# Mutations in a minibinder against an IclR family transcriptional regulator

The starting design is a 78-residue helical minibinder that rests mainly against helices of its target, an IclR family transcriptional regulator from the PVC group. All structures and binding outcomes described here are computed, and none has been measured.

Target sequence: MPAARSPRRQPKPKAPVHDSGFSTPSLDRALAVLQCLGGHPHGLTLSEIATQLKLSVNFVYRVTQSLVSHGYLVRDAEKRFSVGSAMLKLCQPVIDDVPLTEAALPAMHWLSDQTGEAAHLGILSGSEGIVLERVIGRAMIKFYVERGTRFPLHTSGPGKVMLAFTPEPERDQIIAGMKFERFQPWTISNRKDFLKCLDEVRINGFATDVGEHLEGHHCLAAPIFDAEGNAMAALWITGPSQRLSEERMAKLAAVVKKAGTVATAALRGGALAA

Starting binder sequence: SRRAERSLDRFIERLVAAGMDADEVAEFLSYYADSPRGRRLFRALRDDDDDDDDDDDEIIADARRRARDLLRRRARRR

Predicted complex (target, then binder):
């Protein structure tokens, strides 16, 4: 495919932002209301929203009523508005009615049981990764990364697997936004070396972090794939280097890859028929 | 129900295709049964007459047998 159209006479980069011709002030303000409420999980009243955004109460009333009617907001008994469940469907671009975390948890538990280490789930967020969930391992000394923690893509197993299986146009755009900060003398610190690393990850189907961000921190990661065969998430274990040695990671690579494949299968399979 | 049974069969096929042996399928399904989606599937598999938690163990044991049979069929085709 598309070779015929060619990788398309490579489209010109568009002018940044679409603030010309497509600006719709009422829509912009409605989106601001949504963004505001995204940062307040316990919700805000009409007057609090209006005050924070410097918008008229009448406008906020109309916007919130419309958003409630579509399920994007809910209002509680105290007249506080918060983000509604319809937003979850919008946040999952490939909707099969199974949220990513819910689908991955059984595989995460299985992986943690098989290895004894904490299992983690994460996604790309701009030019960083973010941890969505973790299952704490059975090891007496706990070693895990907390939900919501952001991590560099160039030093992390999850960053490497997600980028290795991201289509080149999007991958290159993400890499262009990365800083390649050197955390250790052996940190991959430039684009050329990182792309070579991604080539090997693509062949192997997994990636490691051998103290490349934090000395003594090791991780072993595998991708979770969407329907197109691109990485939509990563599943990984992490542990101290004394417990999760390079030798042990070589032995566990097949197990972690299997967990990623099983999580992929769970995302699409086992769904209750409607 | 027949729909739920077909869904489980397809799921088992995907787990085996992902590289799980029969024991691993059973272990994974024990975690899956505790998830919201897994609970819905297992509830649908239990039918009205067999609605207790011991039936989950039997469903998992049956899934192990189905996975084992599938793996044997794949081995014979080689």
């Amino acid at each position: 495919m598309p070779a015929a159209r060619s990788p398309r006479r490579q489209p010109k980069p568009k002018a940044p932002v679409h603030d010309s011709g497509f600006s719709t002030p009422s829509l912009d303000r409605a989106l601001a209301v949504l963004q505001c409420l995204g940062g307040h999980p316990h919700g805000l009243t009409l007057s609090e929203i209006a005050t924070q955004l410097k918008l008229s109460v009448n406008f906020v009333y109309r916007v919130t009523q419309s958003l409630v009617s579509h399920g994007y907001l809910v209002r509680d008994a105290e007249k506080r508005f918060s983000v509604g469940s319809a937003m979850l469907k919008l946040c999952q671009p490939v909707i099969d009615d199974v949220p990513l975390t819910e689908a991955a948890l059984p595989a995460m538990h299985w992986l943690s049981d098989q290895t004894g280490e904490a299992a983690h789930l994460g996604i790309l967020s701009g030019s960083e990764g973010i941890v969505l969930e973790r299952v704490i391992g059975r090891a007496m000394i706990k070693f895990y990364v907390e939900r919501g923690t952001r991590f560099p893509l160039h030093t992390s197993g999850p960053g490497k697997v997600m980028l290795a299986f991201t289509p080149e146009p999007e991958r290159d755009q993400i890499i262009a936004g990365m800083k390649f900060e050197r955390f250790q003398p052996w940190t991959i610190s430039n684009r050329k070396d990182f792309l070579k690393c991604l080539d090997e990850v693509r062949i192997n189907g997994f990636a490691t972090d051998v103290g490349e961000h934090l000395e003594g921190h090791h991780c072993l990661a595998a991708p979770i794939f969407d329907a197109e065969g691109n990485a939509m998430a990563a599943l990984w274990i992490t542990g101290p280097s004394q417990r999760l040695s390079e030798e042990r990671m070589a032995k566990l690579a097949a197990v972690v890859k299997k967990a990623g494949t099983v999580a992929t299968a769970a995302l699409r399979g086992g769904a209750l028929a409607a | 129900s027949r729909r739920a049974e077909r869904s489980l069969d397809r799921f088992i096929e995907r787990l085996v295709a992902a590289g799980m042996d029969a024991d691993e399928v059973a272990e994974f399904l024990s975690y899956y049964a505790d998830s919201p989606r897994g609970r819905r599937l297992f509830r649908a598999l239990r039918d009205d007459d067999d609605d207790d938690d011991d039936d989950d163990d039997e469903i998992i044991a049956d899934a192990r047998r189905r996975a084992r049979d599938l793996l044997r069929r794949r081995a014979r085709r080689r």

The binder's first helix lies along the target from Thr261 to Gly270. Its second helix sets Phe28, Tyr31 and Tyr32 against the target surface around Pro106 and Trp110, and its third reaches target Val98 and Glu102. Binder Glu24 forms a salt bridge with target Lys258.

## 1. Tyr32 to Met

Changing Tyr32 to Met in the second helix gives a large predicted loss against the starting design. The tyrosine rests against target Pro106 and Gly270 and hydrogen bonds to the Gly270 backbone. With methionine, the binder cannot be placed reliably. A flexible side chain may be a poor substitute for a flat ring against proline.

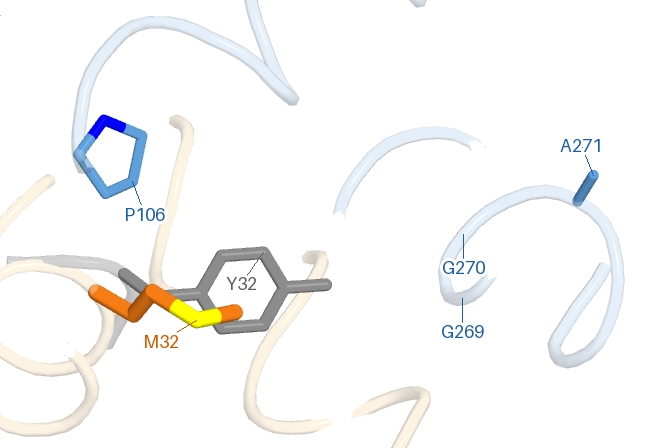
Binder Tyr32 to Met near target Pro106 and Gly270, with the old side chain gray, the new one orange and target residues blue. Throughout, dashed lines are the polar contacts of just the one model drawn; only those that persist from model to model count as bonds in the text.

## 2. Glu27 to Ser

With Glu27 changed to Ser, the design is expected to be a stronger binder. The glutamate, in the second helix, hydrogen bonds to target Gln114, whereas serine only grazes target Trp110, Asp113 and Gln114. Binder Tyr31 gains contact with target Asp113. Removing a negative charge near that aspartate may be worth more than the hydrogen bond. This becomes the best design so far.

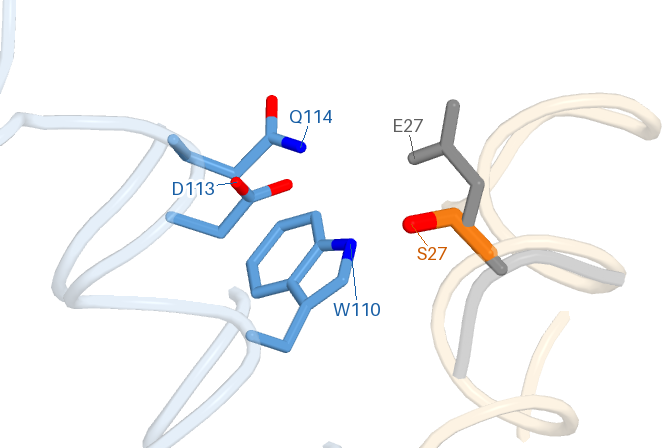
Binder Glu27 to Ser beside target Trp110, Asp113 and Gln114.

## 3. Tyr31 to Asn

A large predicted loss follows when Tyr31 becomes Asn. The tyrosine extends from the second helix across target Pro106, His109, Trp110 and Asp113, and the mutant has no dependable binding position. Asparagine is probably too short and polar to cover these rings.

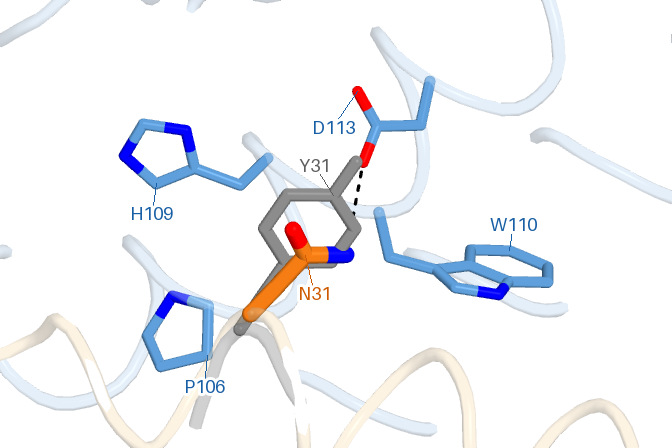
Binder Tyr31 to Asn at target Pro106, His109, Trp110 and Asp113.

## 4. Phe11 to Asn

Mutating Phe11 to Asn in the first helix leaves predicted binding about the same. Phenylalanine contacts target Ala266, while asparagine lies against target Ala271 and Leu272 and hydrogen bonds to their backbone. The binder shifts, gaining other contacts with those residues but losing some with target Pro106, Lys258 and Ala265. These changes may cancel out, and the mutation is not kept.

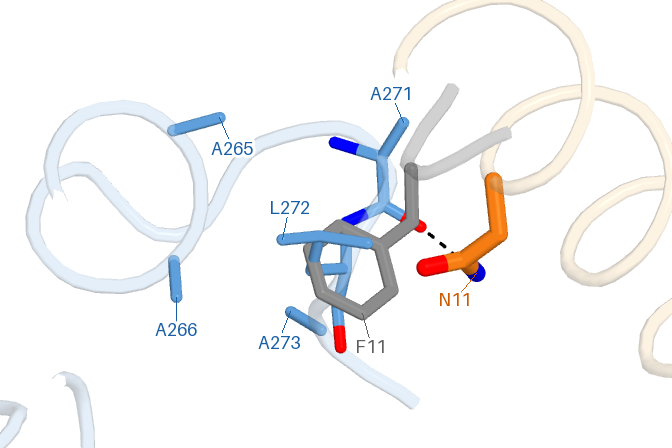
Binder Phe11 to Asn near target Ala266, Ala271 and Leu272.

## 5. Tyr31 to Arg and Leu41 to Trp

The design combining Tyr31 to Arg with Leu41 to Trp is expected to be a much weaker binder. Its placement is uncertain, so no new contacts can be assigned. Arginine removes the ring that covers target Pro106 and Trp110, and tryptophan adds bulk to the third helix where leucine just brushes target Leu272. Either could be responsible.

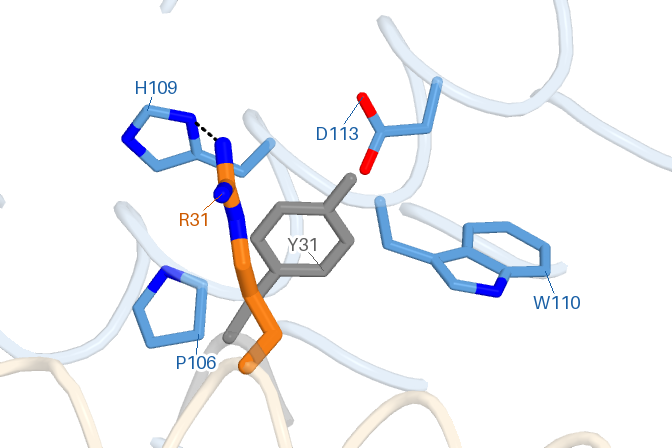
Binder Tyr31 to Arg at target Pro106, His109, Trp110 and Asp113.

## 6. Ala4 to Glu and Ala18 to Thr

Together, Ala4 to Glu and Ala18 to Thr in the first helix bring a large predicted loss. Position 4 gives up a marginal contact with target Leu272, while Thr18 keeps the alanine's contact with target Thr261 and adds Val262. Binder Phe11 and Arg14 lose hold of target Ala266 and Ala265, respectively. The helix may sit less well, but these modest changes do not clearly explain so large an effect.

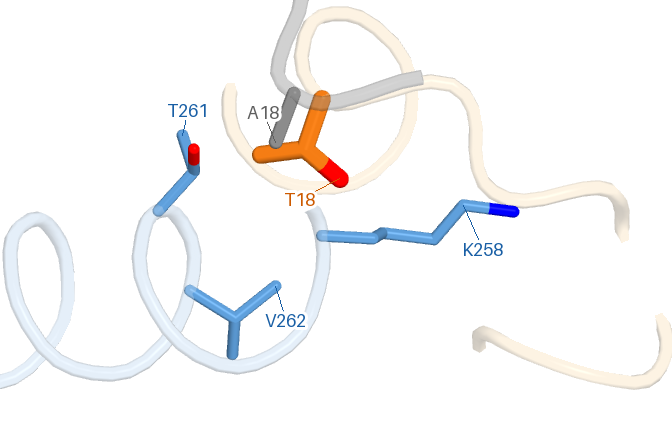
Binder Ala18 to Thr beside target Lys258, Thr261 and Val262.

## 7. Phe11 to Asn and Pro36 to Arg

Pairing Phe11 to Asn with Pro36 to Arg produces no clear predicted change. Asn11 leaves target Ala266 and only skims Ala271. In the third helix, Arg36 keeps the proline's contact with target Glu102 and adds a salt bridge to it. The binder shifts: its Tyr31 hydrogen bonds to target Asp113, but its Met20 leaves target Lys258 and Val262, and its Arg14 leaves target Ala265. Lost packing may offset the new polar contacts, and neither mutation is kept.

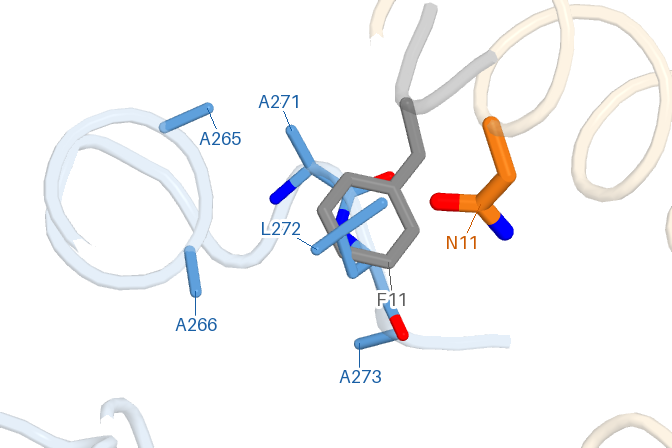
Binder Phe11 to Asn near target Ala265, Ala266 and Ala271.

## 8. Leu15 to Ala and Ser35 to Thr

Leu15 to Ala, made with Ser35 to Thr, is expected to yield a far weaker binder. Leu15 in the first helix meets target Val262, and Ser35 in a loop lightly touches target Pro106. The mutant does not settle convincingly on the target. Alanine may leave a hydrophobic gap, or threonine may crowd the loop, and the effects cannot be separated.

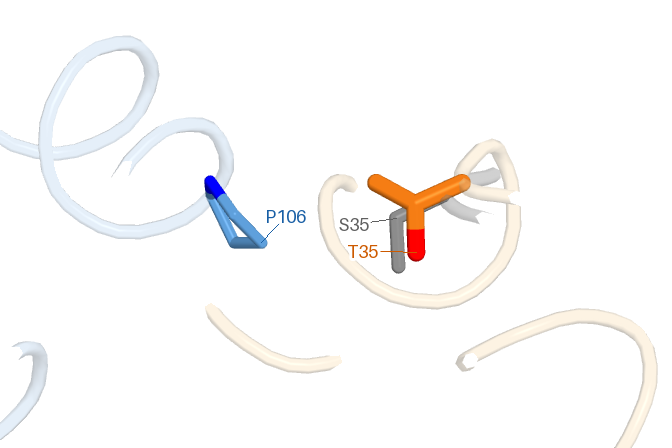
Binder Ser35 to Thr beside target Pro106.

## 9. Arg14 to Tyr and Arg37 to Gly

Changing Arg14 to Tyr and Arg37 to Gly results in a predicted loss. In the first helix, Tyr14 retains the contact with target Ala265 but not with Arg268. In the third, glycine gives up the arginine's hydrogen bonds to the backbone of target Ala266 and Leu267. Binder Phe11 also leaves target Ala266, and binder Met20 leaves target Lys258. The missing hydrogen bonds are a plausible cause, although neither mutation is tested alone.

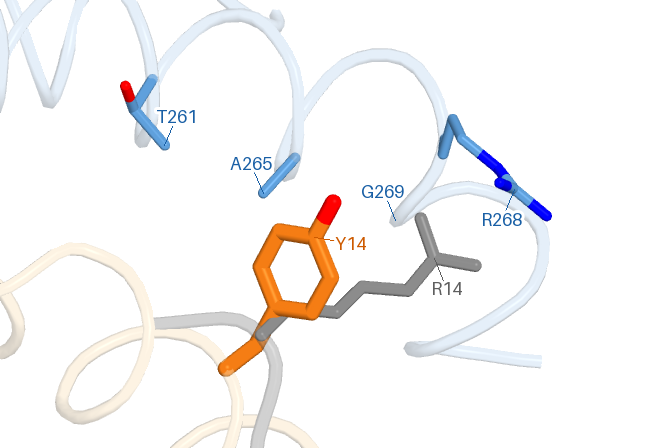
Binder Arg14 to Tyr near target Ala265 and Arg268.

## 10. Pro36 to Ala

Pro36 to Ala is predicted to be roughly neutral. Alanine meets target Glu102 as proline does, and binder Ser35 comes to rest on target Pro106. The proline ring appears dispensable here, but the best design so far is unchanged.

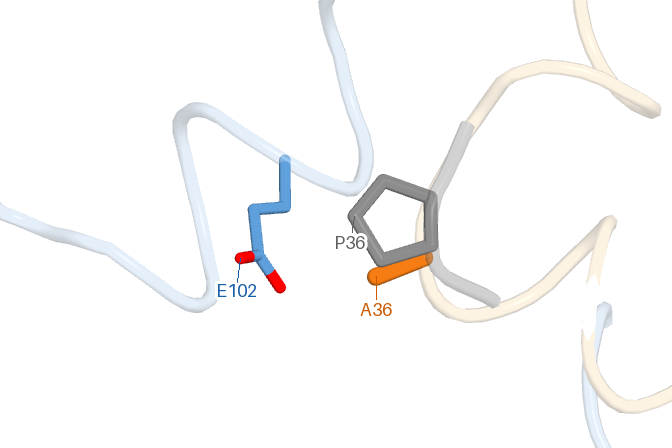
Binder Pro36 to Ala beside target Glu102.

## 11. Phe28 to Leu

Replacing Phe28 with Leu causes a large predicted loss. From the second helix, phenylalanine bridges two target helices, touching Pro106, Ala107 and Trp110 on one and Val262 on the other. Leucine reaches only Pro106 and Val262. Hydrophobicity alone seems insufficient without the breadth of an aromatic ring.

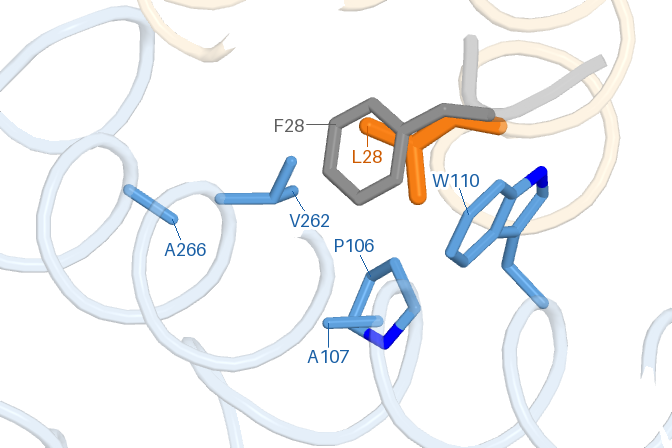
Binder Phe28 to Leu among target Pro106, Ala107, Trp110 and Val262.

## 12. Phe28 to Tyr and Leu45 to Val

With Phe28 changed to Tyr and Leu45 to Val, the design is expected to be a stronger binder. Tyr28 preserves the phenylalanine's contacts with target Pro106, Ala107, Trp110 and Val262. Position 45, in the third helix, has no lasting target contact as either residue, while binder Arg37 gains contact with target Val98. The contacts do not reveal which mutation helps. Both join Ser27 in the best design so far.

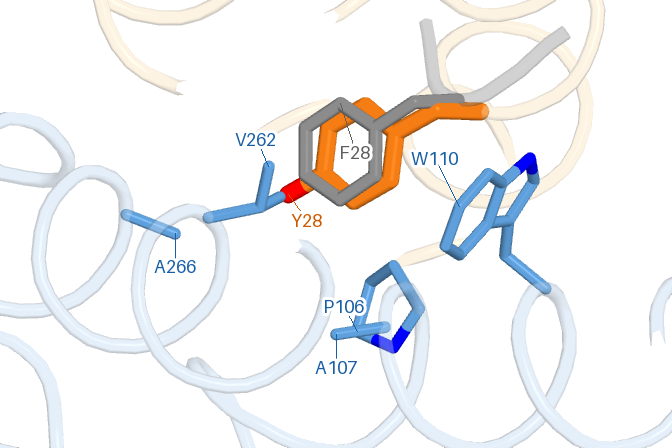
Binder Phe28 to Tyr among target Pro106, Ala107, Trp110 and Val262.

## 13. Phe11 to Asn

In this background, Phe11 to Asn makes little predicted difference. Phenylalanine touches target Ala266 and Leu272, whereas asparagine makes no persistent contact, and binder Glu24 loses its packing against target Lys258. The ring at position 11 seems to contribute little, though it stays in the best design so far.

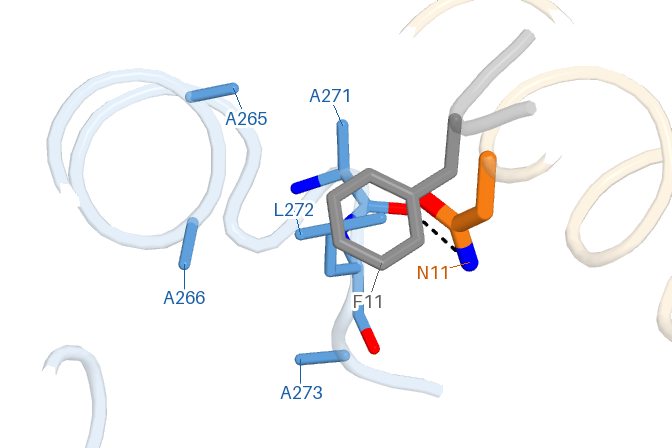
Binder Phe11 to Asn near target Ala266 and Leu272.

## 14. Tyr32 to Leu

Tyr32 to Leu is expected to make a much weaker binder. Leucine keeps the tyrosine's contact with target Pro106 and adds Leu272. Binder Arg37 trades target Gly270 for Glu102 and Leu272, and binder Glu24 no longer lies against target Lys258. The contacts alone do not account for the loss, but the similar result with methionine suggests that the tyrosine's shape or hydroxyl matters.

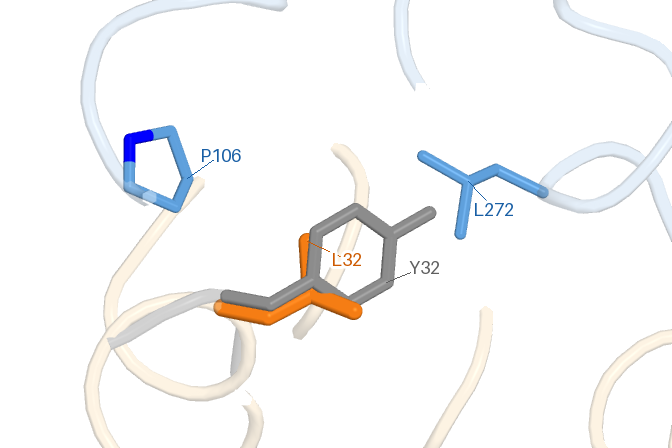
Binder Tyr32 to Leu near target Pro106 and Leu272.

## 15. Tyr31 to Gln and Tyr32 to Leu

Combining Tyr31 to Gln with Tyr32 to Leu gives a large predicted loss. Both rings covering the surface around target Pro106 are gone, and no reliable binding arrangement emerges. Since Leu32 alone is strongly disfavored, the share due to glutamine is unknown.

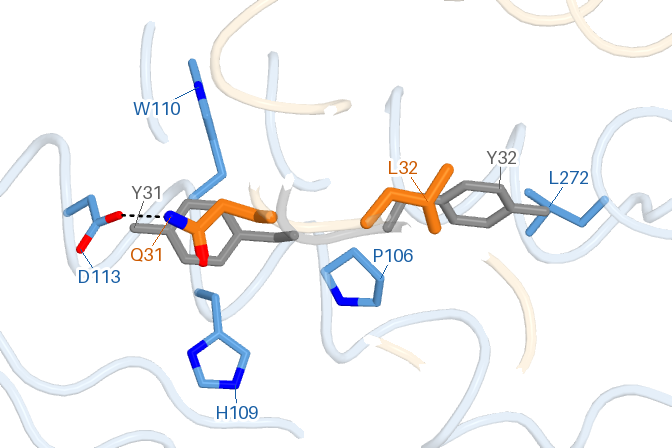
Binder Tyr31 to Gln and Tyr32 to Leu near target Pro106, His109, Trp110 and Asp113.

## 16. Tyr32 to Leu and Asp34 to Tyr

When Tyr32 to Leu accompanies Asp34 to Tyr, the result is a large predicted loss. Leu32 again touches target Pro106 and Leu272, and binder Arg37 moves from target Gly270 to Leu272. Position 34, in the second helix, does not engage the target as either residue. Binder Tyr31 gains a hydrogen bond to target Asp113, but neither this nor the nearby new ring appears to compensate for removing Tyr32.

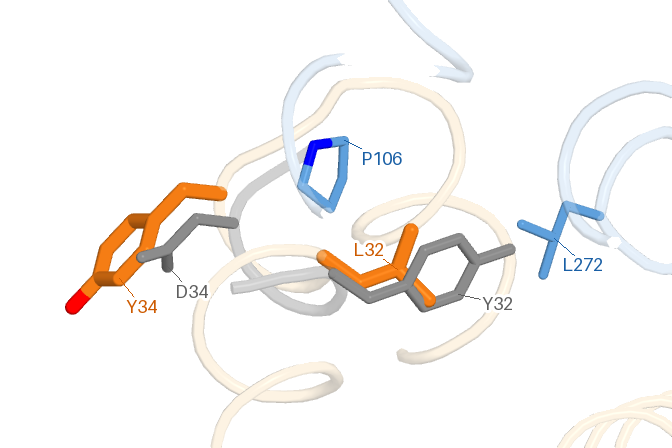
Binder Tyr32 to Leu, made with Asp34 to Tyr, near target Pro106 and Leu272.

## 17. Ser7 to Ala and Asp56 to Asn

Ser7 to Ala with Asp56 to Asn leaves predicted binding essentially unchanged. In the first helix, alanine touches target Leu272 more lightly than serine does. Position 56, in the fourth helix, stays out of the interface, and binder Arg37 loses its packing against target Gly270. These changes seem peripheral, and neither mutation is kept.

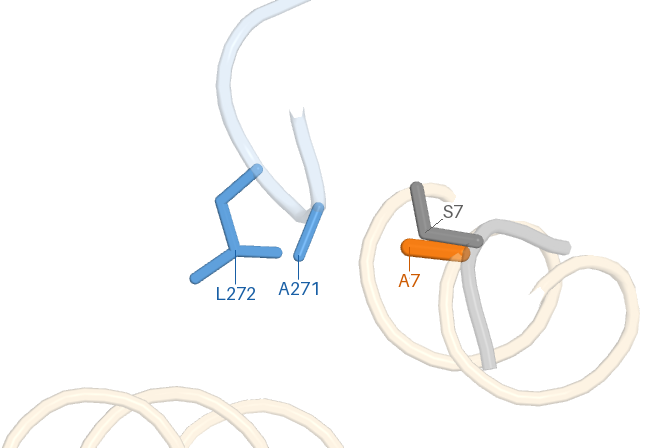
Binder Ser7 to Ala near target Ala271 and Leu272.

## The final design and what the target favors

Design 12 is the best overall, carrying Glu27 to Ser, Phe28 to Tyr and Leu45 to Val. Its interface is modelled with confidence, and it represents a large predicted gain over the start.

Final binder sequence: SRRAERSLDRFIERLVAAGMDADEVASYLSYYADSPRGRRLFRAVRDDDDDDDDDDDEIIADARRRARDLLRRRARRR

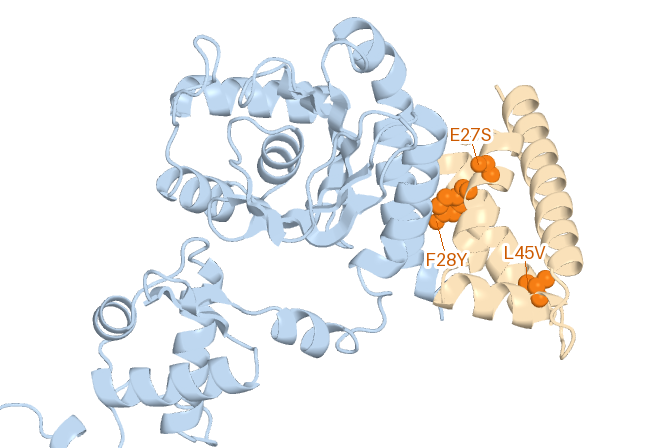
The final complex, with the target pale blue, the binder pale orange and the side chains that differ from the start as orange spheres.

The predictions favor an aromatic cluster on the binder's second helix: Tyr or Phe at 28 between target Trp110 and Val262, Tyr31 across target Pro106 to Asp113, and Tyr32 against target Pro106. At position 27, near target Asp113, they prefer small, neutral serine to glutamate.

Around this cluster, binder Leu15 and Met20 cover target Val262, Glu24 pairs with target Lys258, and Arg37 hydrogen bonds to the target backbone. Keeping these residues, and a small Ala18, is consistent with the predictions, although none is tested alone. Positions 11 and 36 tolerate change, and a salt bridge to target Glu102 brings no net predicted gain in the design that forms it. The clearest thing to avoid is a nonaromatic side chain at 28, 31 or 32, since every design with one is expected to be a much weaker binder.